# Substitutions in a minibinder against ribosomal protein uL22

The target is uL22, a protein of the large ribosomal subunit, from archaea of the TACK group. The site considered here spans several strands, with a neighbouring helix and loops.

Target sequence: MPSFRYSLVEADKSRSAKASLREVRISPKHAVEVARFVKGLRIPEARERLEAVVKREIPVPFRRYRKKVPHRRGVEGFDSGRYPVKTARFFLRLISQLEANAEYKGLSPDRMRITGIVVHRGRKLKRYMPRAFGRATPRFETLTHVEALAVEEAG

Starting minibinder, 92 residues: QKRDIELEYKPKKKGDYTEHEFRFIAPKGTTAEDLIEVAKEKAEEYGFEELLEVVEAAIEWAMEVANEEDDDEDVYVIVPDYGLEMQIIFVD

Predicted structure:
């Protein structure tokens, strides 16, 4: 039986795959909400859900301040749904990378479950081309880093 | 010192299992070892001893991903197999 350490920090290399989005221009807050939306799903299920979000067929619940708000309407920790299409598209790329990495290792993506996601708000991008234009204005864009781990189900 | 690290822990029932929400507020420059030490100090008091190894692993992963650059704001970790969500917020 793999320990929880294999699932998170020291995943059993033979049964796990990971992938990342590095320095992408998406909202870190949207990334956290999309990560919650797909956490714990099998890779095919996560892909299906993300595709539905891109088509605006299902919304992603966004958590807000619900500390003092009671559990109304049976909503579990979200106050409204949104369609973070851009972020969902980036997560689809992340899922595709997870699938590719799993297949390369001889694993079955259909049986792999997303066991961990880290979202990090990175440093500001100083990505600008000052020499290309006479009045170059620095562009401060927040970059997001997302890393996901998937593990093939044991049973 | 390390007393500037705050840990909030909130267990929440979700159907047949409990989700565990952890929130650290820590000074910039705090290490994974500092956060782990605080978690160990609070585990008995807050009642998450059974999760302590997962909490430690989550902290280590979060800090590795954060890359220890000096402009980071927060890191969010989701570990669904253990119903764990963790946020680490760095403040000046």
């Amino acid at each position: 039986m793999p320990s929880f350490r294999y699932s998170l920090v020291e995943a059993d290399k033979s049964r796990s795959a990971k992938a990342s989005l590095r320095e992408v221009r998406i909202s870190p807050k949207h990334a956290v909400e999309v990560a919650r939306f797909v956490k714990g799903l099998r890779i095919p299920e996560a892909r299906e859900r993300l595709e539905a979000v891109v088509k605006r067929e299902i919304p992603v619940p966004f958590r807000r301040y619900r500390k003092k708000v009671p559990h109304r309407r049976g909503v579990e920790g979200f106050d409204s749904g949104r369609y973070p299409v851009k972020t969902a598209r980036f997560f689809l790329r992340l899922i595709s990378q997870l699938e590719a990495n799993a297949e390369y290792k001889g694993l079955s993506p259909d049986r792999m479950r997303i066991t961990g996601i880290v979202v990090h708000r990175g440093r500001k991008l100083k990505r600008y081309m000052p020499r290309a234009f006479g009045r170059a204005t620095p562009r401060f864009e927040t970059l997001t880093h997302v890393e996901a781990l998937a593990v093939e189900e044991a049973g | 010192q390390k007393r500037d690290i705050e840990l909030e822990y909130k267990p929440k029932k979700k159907g047949d299992y409990t989700e565990h929400e952890f929130r650290f507020i820590a000074p910039k420059g705090t290490t994974a070892e500092d956060l782990i030490e605080v978690a160990k100090e609070k585990a008995e008091e807050y009642g998450f001893e059974e999760l302590l190894e997962v909490v430690e692993a989550a902290i280590e992963w979060a800090m590795e991903v954060a890359n220890e650059e000096d402009d980071d704001e927060d890191v969010y970790v989701i570990v669904p197999d253990y119903g764990l969500e963790m946020q680490i917020i760095f403040v000046d």

Each effect comes from comparing modelled interfaces, so structures and outcomes alike are computed, not measured. Every variant is made from the working design, the best so far, and compared with it. Substitutions carry forward only when the prediction improves.

## 1. V54W

Binder V54, in helix 2, has no assignable target contacts because the starting design has no reliable placement on uL22. With tryptophan here, computed binding goes down. The variant's placement is also uncertain, so contacts cannot explain the loss.

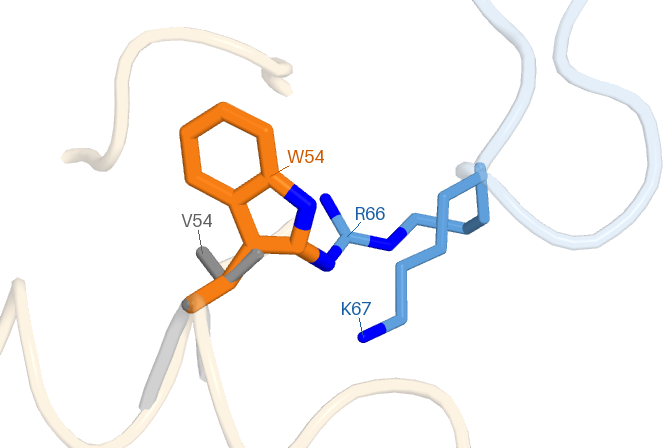
V54W near target R66 and K67, with the old binder laid onto the new pose, the old side chain gray, the new one orange and target residues blue. Throughout, dashed lines are the polar contacts of just the one model drawn; the discussion ignores those that don't recur across predictions.

## 2. A66N + Y82L

Binder A66 in helix 2 becomes a polar asparagine, and Y82 in a loop becomes leucine; neither has known target partners. The pair is predicted to bind more weakly. No dependable complex emerges, and the effects of the two substitutions cannot be separated.

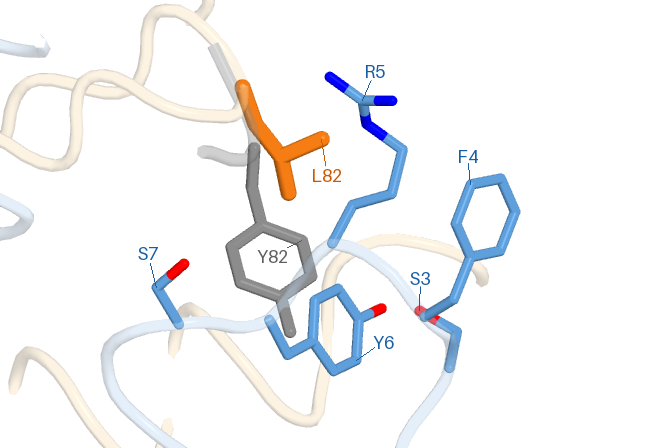
Y82L with target S3, F4, R5, Y6 and S7.

## 3. W61E + V65E

Two hydrophobic residues a turn apart on binder helix 2, their contacts undefined, both become glutamate. Computed binding goes down, and the docking remains unresolved. Neighbouring negative charges may spoil a nonpolar face of the helix, though either substitution could be responsible.

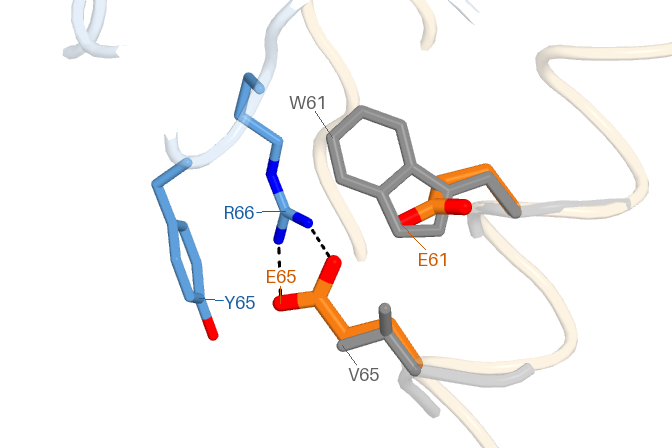
W61E + V65E near target Y65 and R66, with the old binder laid onto the new pose.

## 4. E85W

Binder E85 in strand 4, with no established partner, trades its charge for a large aromatic ring. The variant is predicted to bind more weakly. Its position on the target is unsettled, leaving the cause open.

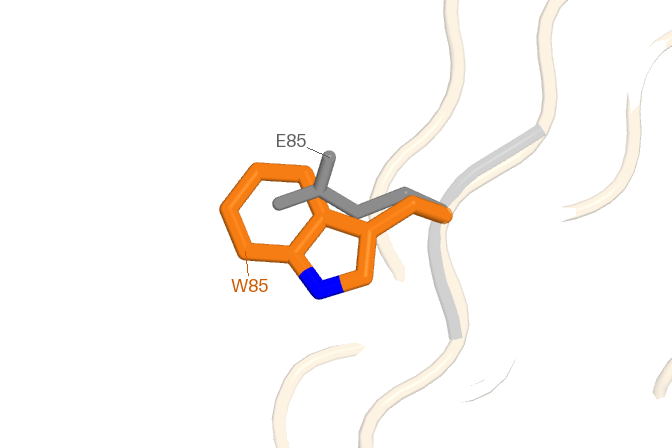
E85W with the old binder overlaid on the new pose and no target residue near enough to draw.

## 5. V54L

Binder V54 in helix 2, its contacts unknown, becomes leucine, a modest increase in size. Computed binding goes down, with no trustworthy interface to inspect. Leucine and tryptophan are both larger than valine, so room at this position may be limited.

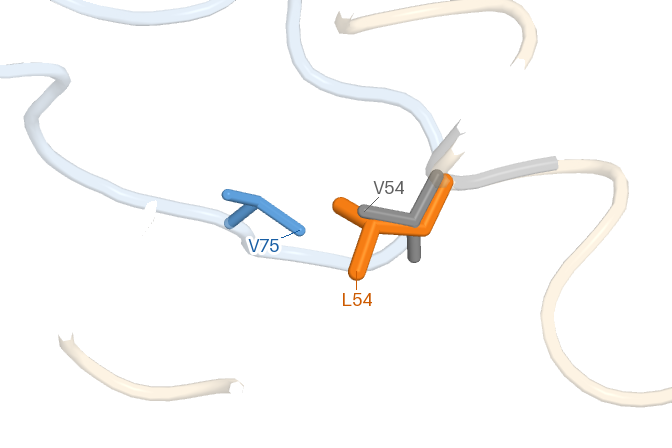
V54L near target V75, with the old binder laid onto the new pose.

## 6. V77L

Leucine replaces binder V77 in strand 3, where no contacts can be assigned. The prediction is for weaker binding, and the placement stays doubtful. Valine branches close to the backbone and generally suits strands better than leucine, which may account for the difference.

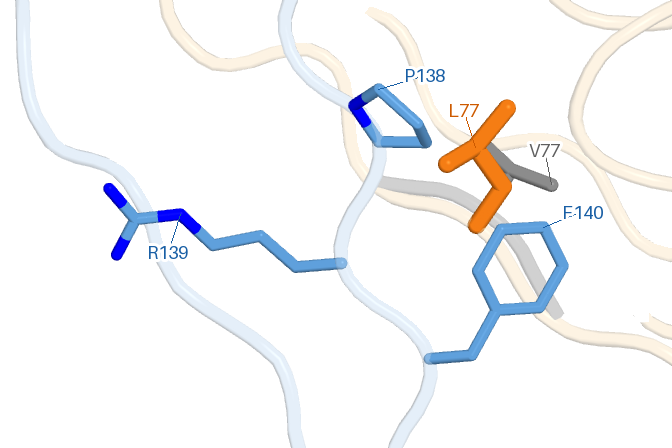
V77L near target P138, R139 and F140, with the old binder overlaid on the new pose.

## 7. V65A

Binder V65 in helix 2, without defined partners, is trimmed to alanine. Computed binding goes down. The complex is too uncertain to interpret, but a need for nonpolar bulk here would fit both this result and variant 3.

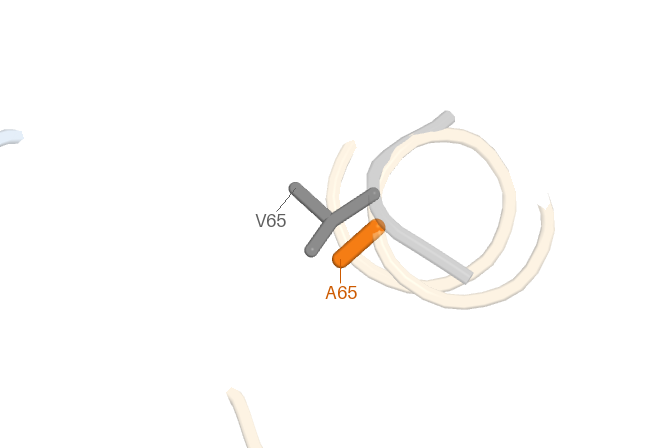
V65A with the old binder laid onto the new pose and no target residue within drawing distance.

## 8. D74R

This substitution reverses the charge of binder D74 in strand 3, whose contacts are undetermined. Computed binding stays about the same, and the working design keeps aspartate. The reversal is not enough to give the binder a definite placement.

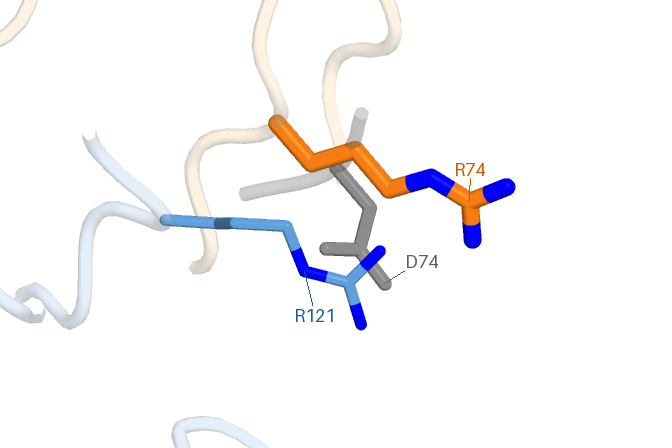
D74R with target R121.

## 9. W61I

Binder W61 in helix 2, with no contacts to go on, becomes the smaller, branched isoleucine. The variant is predicted to bind more weakly and docks unreliably. Hydrophobic character alone seems insufficient at this position.

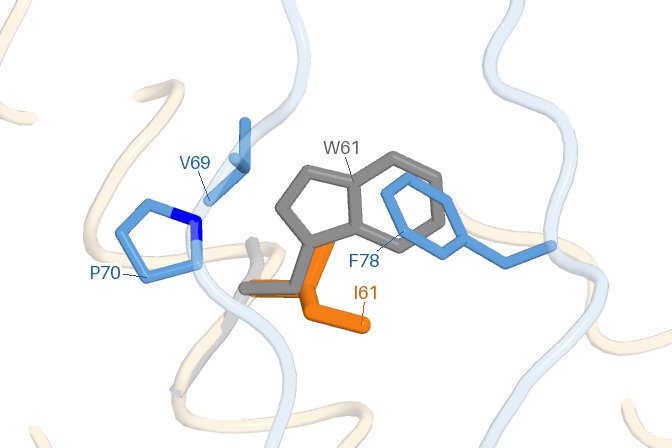
W61I near target V69, P70 and F78, with the old binder laid onto the new pose.

## 10. E19Q

Binder E19, a loop residue with no identified partner, becomes glutamine, keeping its shape but losing its charge. Computed binding goes down. The model offers no credible interface that would explain why.

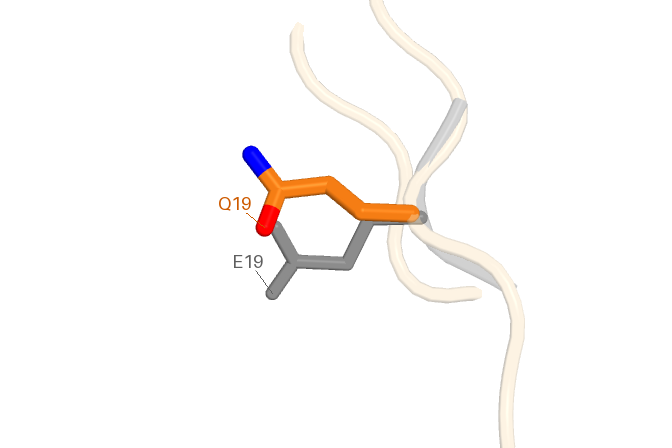
E19Q with the old binder overlaid on the new pose and no target residue close enough to show.

## 11. Y76E + D81M

Binder Y76 in strand 3 becomes acidic, while D81 in a loop becomes nonpolar; the contacts of both are undefined. Together they give weaker predicted binding. The placement remains ambiguous, and the loss cannot be assigned to either one.

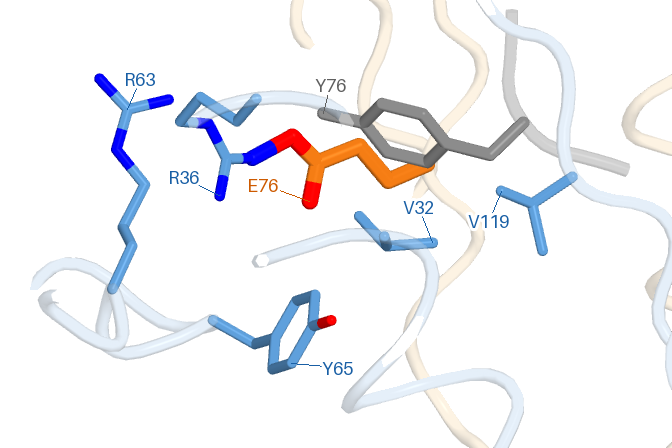
Y76E with target V32, R36, R63, Y65 and V119.

## 12. W61L

Leucine, which generally suits helices, replaces binder W61, whose partners are unresolved. Computed binding goes down, again without a settled complex. Since leucine fares poorly as isoleucine does, the missing ring is a likelier cause than helix preference.

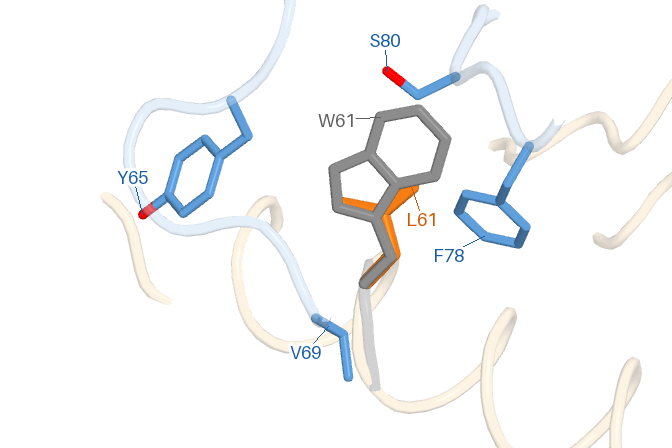
W61L near target Y65, V69, F78 and S80, with the old binder laid onto the new pose.

## 13. W61E

Binder W61, still without assigned contacts, becomes glutamate, this time with V65 intact. The variant is predicted to bind more weakly. Its docking is uncertain, but the result shows that W61E is unfavorable even without V65E, consistent with a need for the large ring.

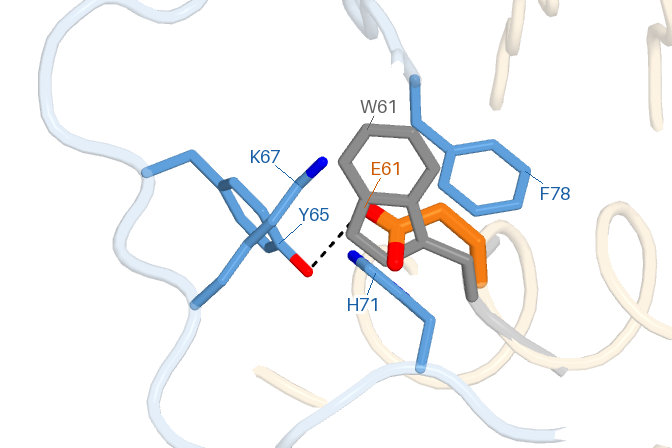
W61E near target Y65, K67, H71 and F78, with the old binder overlaid on the new pose.

## 14. E19P

Binder E19, in its loop and without known partners, becomes proline. Computed binding goes up sharply, and this variant becomes the working design.

The binder now has a placement whose contacts can be read, yet P19 makes no consistent contact with the target, so direct interactions do not explain the gain. Proline restricts the backbone and may hold the loop in a shape that helps the rest of the binder dock. Charge removal alone is an unlikely reason, because E19Q also removes the charge and lowers computed binding.

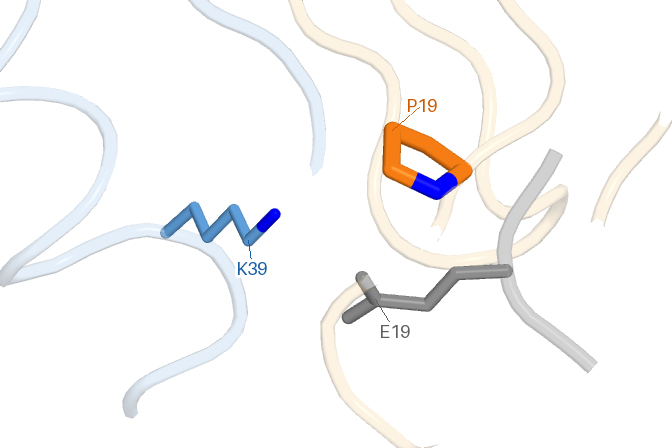
E19P with target K39.

## 15. I78S

Binder I78 in strand 3 becomes a small, polar serine. The isoleucine rests against target A35, R36 and K39, and its backbone hydrogen-bonds to that of target I117.

The variant is predicted to bind far more weakly, so I78 stays. With serine, the binder loses its reliable placement. Serine could make the same backbone bond, which suggests that the side chain's nonpolar bulk, and perhaps its preference for strands, holds this segment against the target.

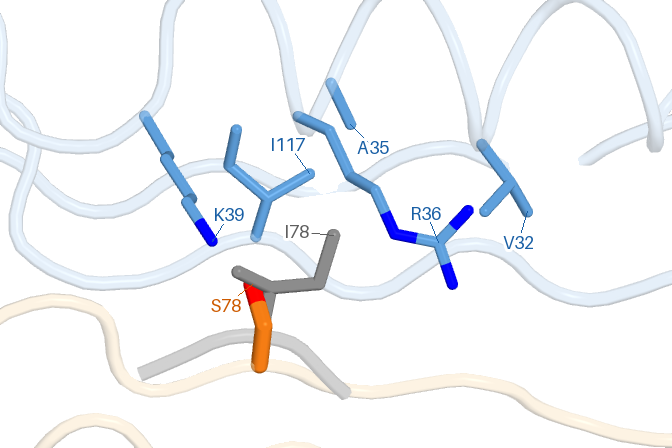
I78S laid onto the earlier design's pose, with target V32, A35, R36, K39 and I117.

## 16. E69Y

Tyrosine replaces binder E69, in the loop after helix 2. The glutamate lies against target H120 and close to target E23, another negative charge.

Computed binding goes up by a large margin, and E69Y joins E19P in the working design. Y69 hydrogen-bonds to target R22 and lies against target H120 and H145. The gain probably combines relief of charge repulsion with an aromatic ring that suits the histidines, while the hydroxyl preserves the capacity for polar contact.

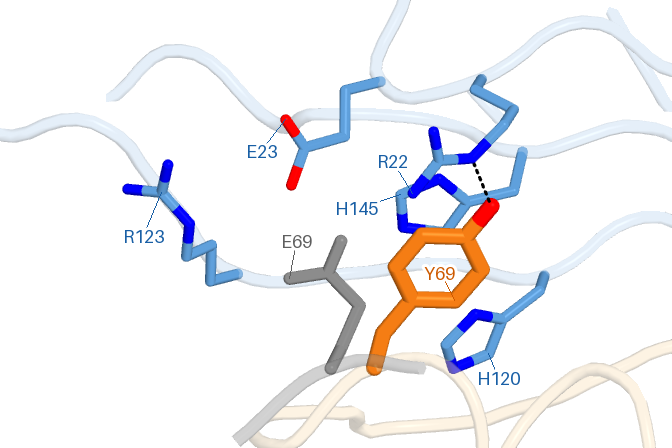
E69Y with target R22, E23, H120, R123 and H145.

## 17. W61Y

Binder W61 in helix 2 becomes tyrosine, another aromatic residue. In the working design, the tryptophan nestles among target L8, G116, I117, V118, E147 and L149, and hydrogen-bonds to E147.

Computed binding goes down steeply, and W61 is retained. The variant no longer docks in a dependable way. Tyrosine's smaller ring probably cannot cover this largely nonpolar patch while placing a hydrogen-bond donor where tryptophan does. That reading also fits the losses with isoleucine, leucine and glutamate, although those arise in a design with no defined interface.

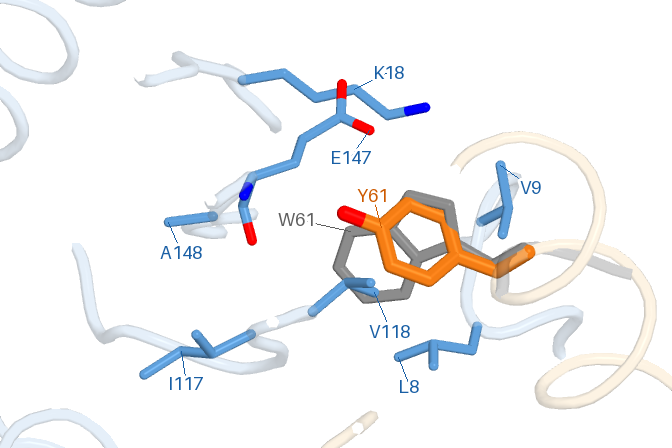
W61Y laid onto the earlier design's pose, with target L8, V9, K18, I117, V118, E147 and A148.

## 18. E68Q + D74M

Binder E68 in helix 2 becomes glutamine, and D74 in strand 3 becomes methionine. E68 has no persistent target contact. D74 lies against target R121, forming a salt bridge and a backbone-to-backbone hydrogen bond with it.

The pair is predicted to bind more tightly, and both substitutions enter the working design. Q68 hydrogen-bonds to target R22. M74 gives up the salt bridge but keeps the packing and backbone bond with R121. Nearby, binder D71 and E73 gain salt bridges to target R123, and E73 also packs against it. These new interactions may outweigh the lost salt bridge, but neither substitution is tested alone, so neither can take the credit.

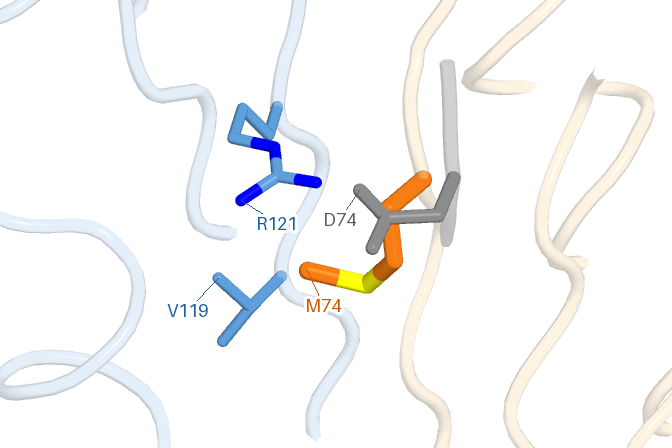
D74M with target V119 and R121.

## The resulting design

The best design overall is variant 18, which carries E19P + E68Q + E69Y + D74M. It is predicted to bind far more tightly than the start, and its interface is modelled with confidence.

Final sequence: QKRDIELEYKPKKKGDYTPHEFRFIAPKGTTAEDLIEVAKEKAEEYGFEELLEVVEAAIEWAMEVANQYDDDEMVYVIVPDYGLEMQIIFVD

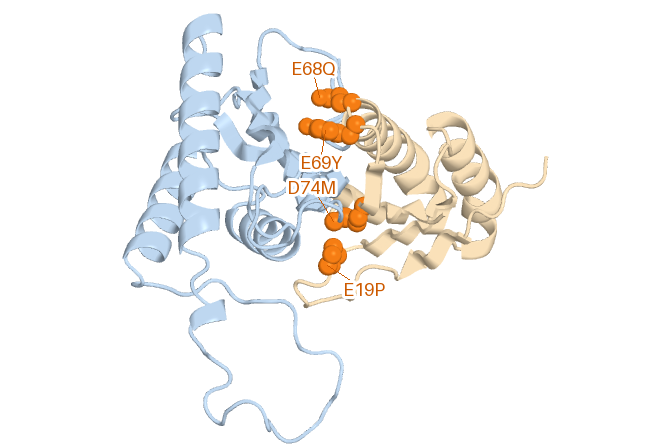
The whole final complex, with the target pale blue, the binder pale orange and the side chains that differ from the start as orange spheres.

## What this target wants from a binder

The predictions favor a binder strand that pairs with the target's backbone. Binder strand 3 does this through D71 with target R123, E73 and M74 with R121, Y76 with V119, and I78 with I117. A branched nonpolar side chain at binder position 78, reaching target A35, R36 and K39, is strongly preferred to serine. Binder V77 meets target V118, and valine is favored there over leucine.

On binder helix 2, the predictions favor tryptophan at position 61 over every replacement tried, probably because it both covers the patch around target V118 and bonds to E147. Binder V65 extends the nonpolar face toward target H120 and H145. At position 69, tyrosine is much preferred to glutamate; in the final model it packs against target E23, H120 and H145 and hydrogen-bonds to H145, while binder Q68 engages target R22.

Around this core, acidic binder residues meet basic target residues: D71 and E73 at R123, E73 at R121, E85 at R36 and K39, and E21 at R63. Most of these pairings are not tested individually. Proline is favored at binder position 19, apparently through an indirect effect on shape.

The predictions argue against shrinking binder W61, V65 or I78, enlarging V54, replacing E85 with tryptophan, and placing a negative charge beside target E23.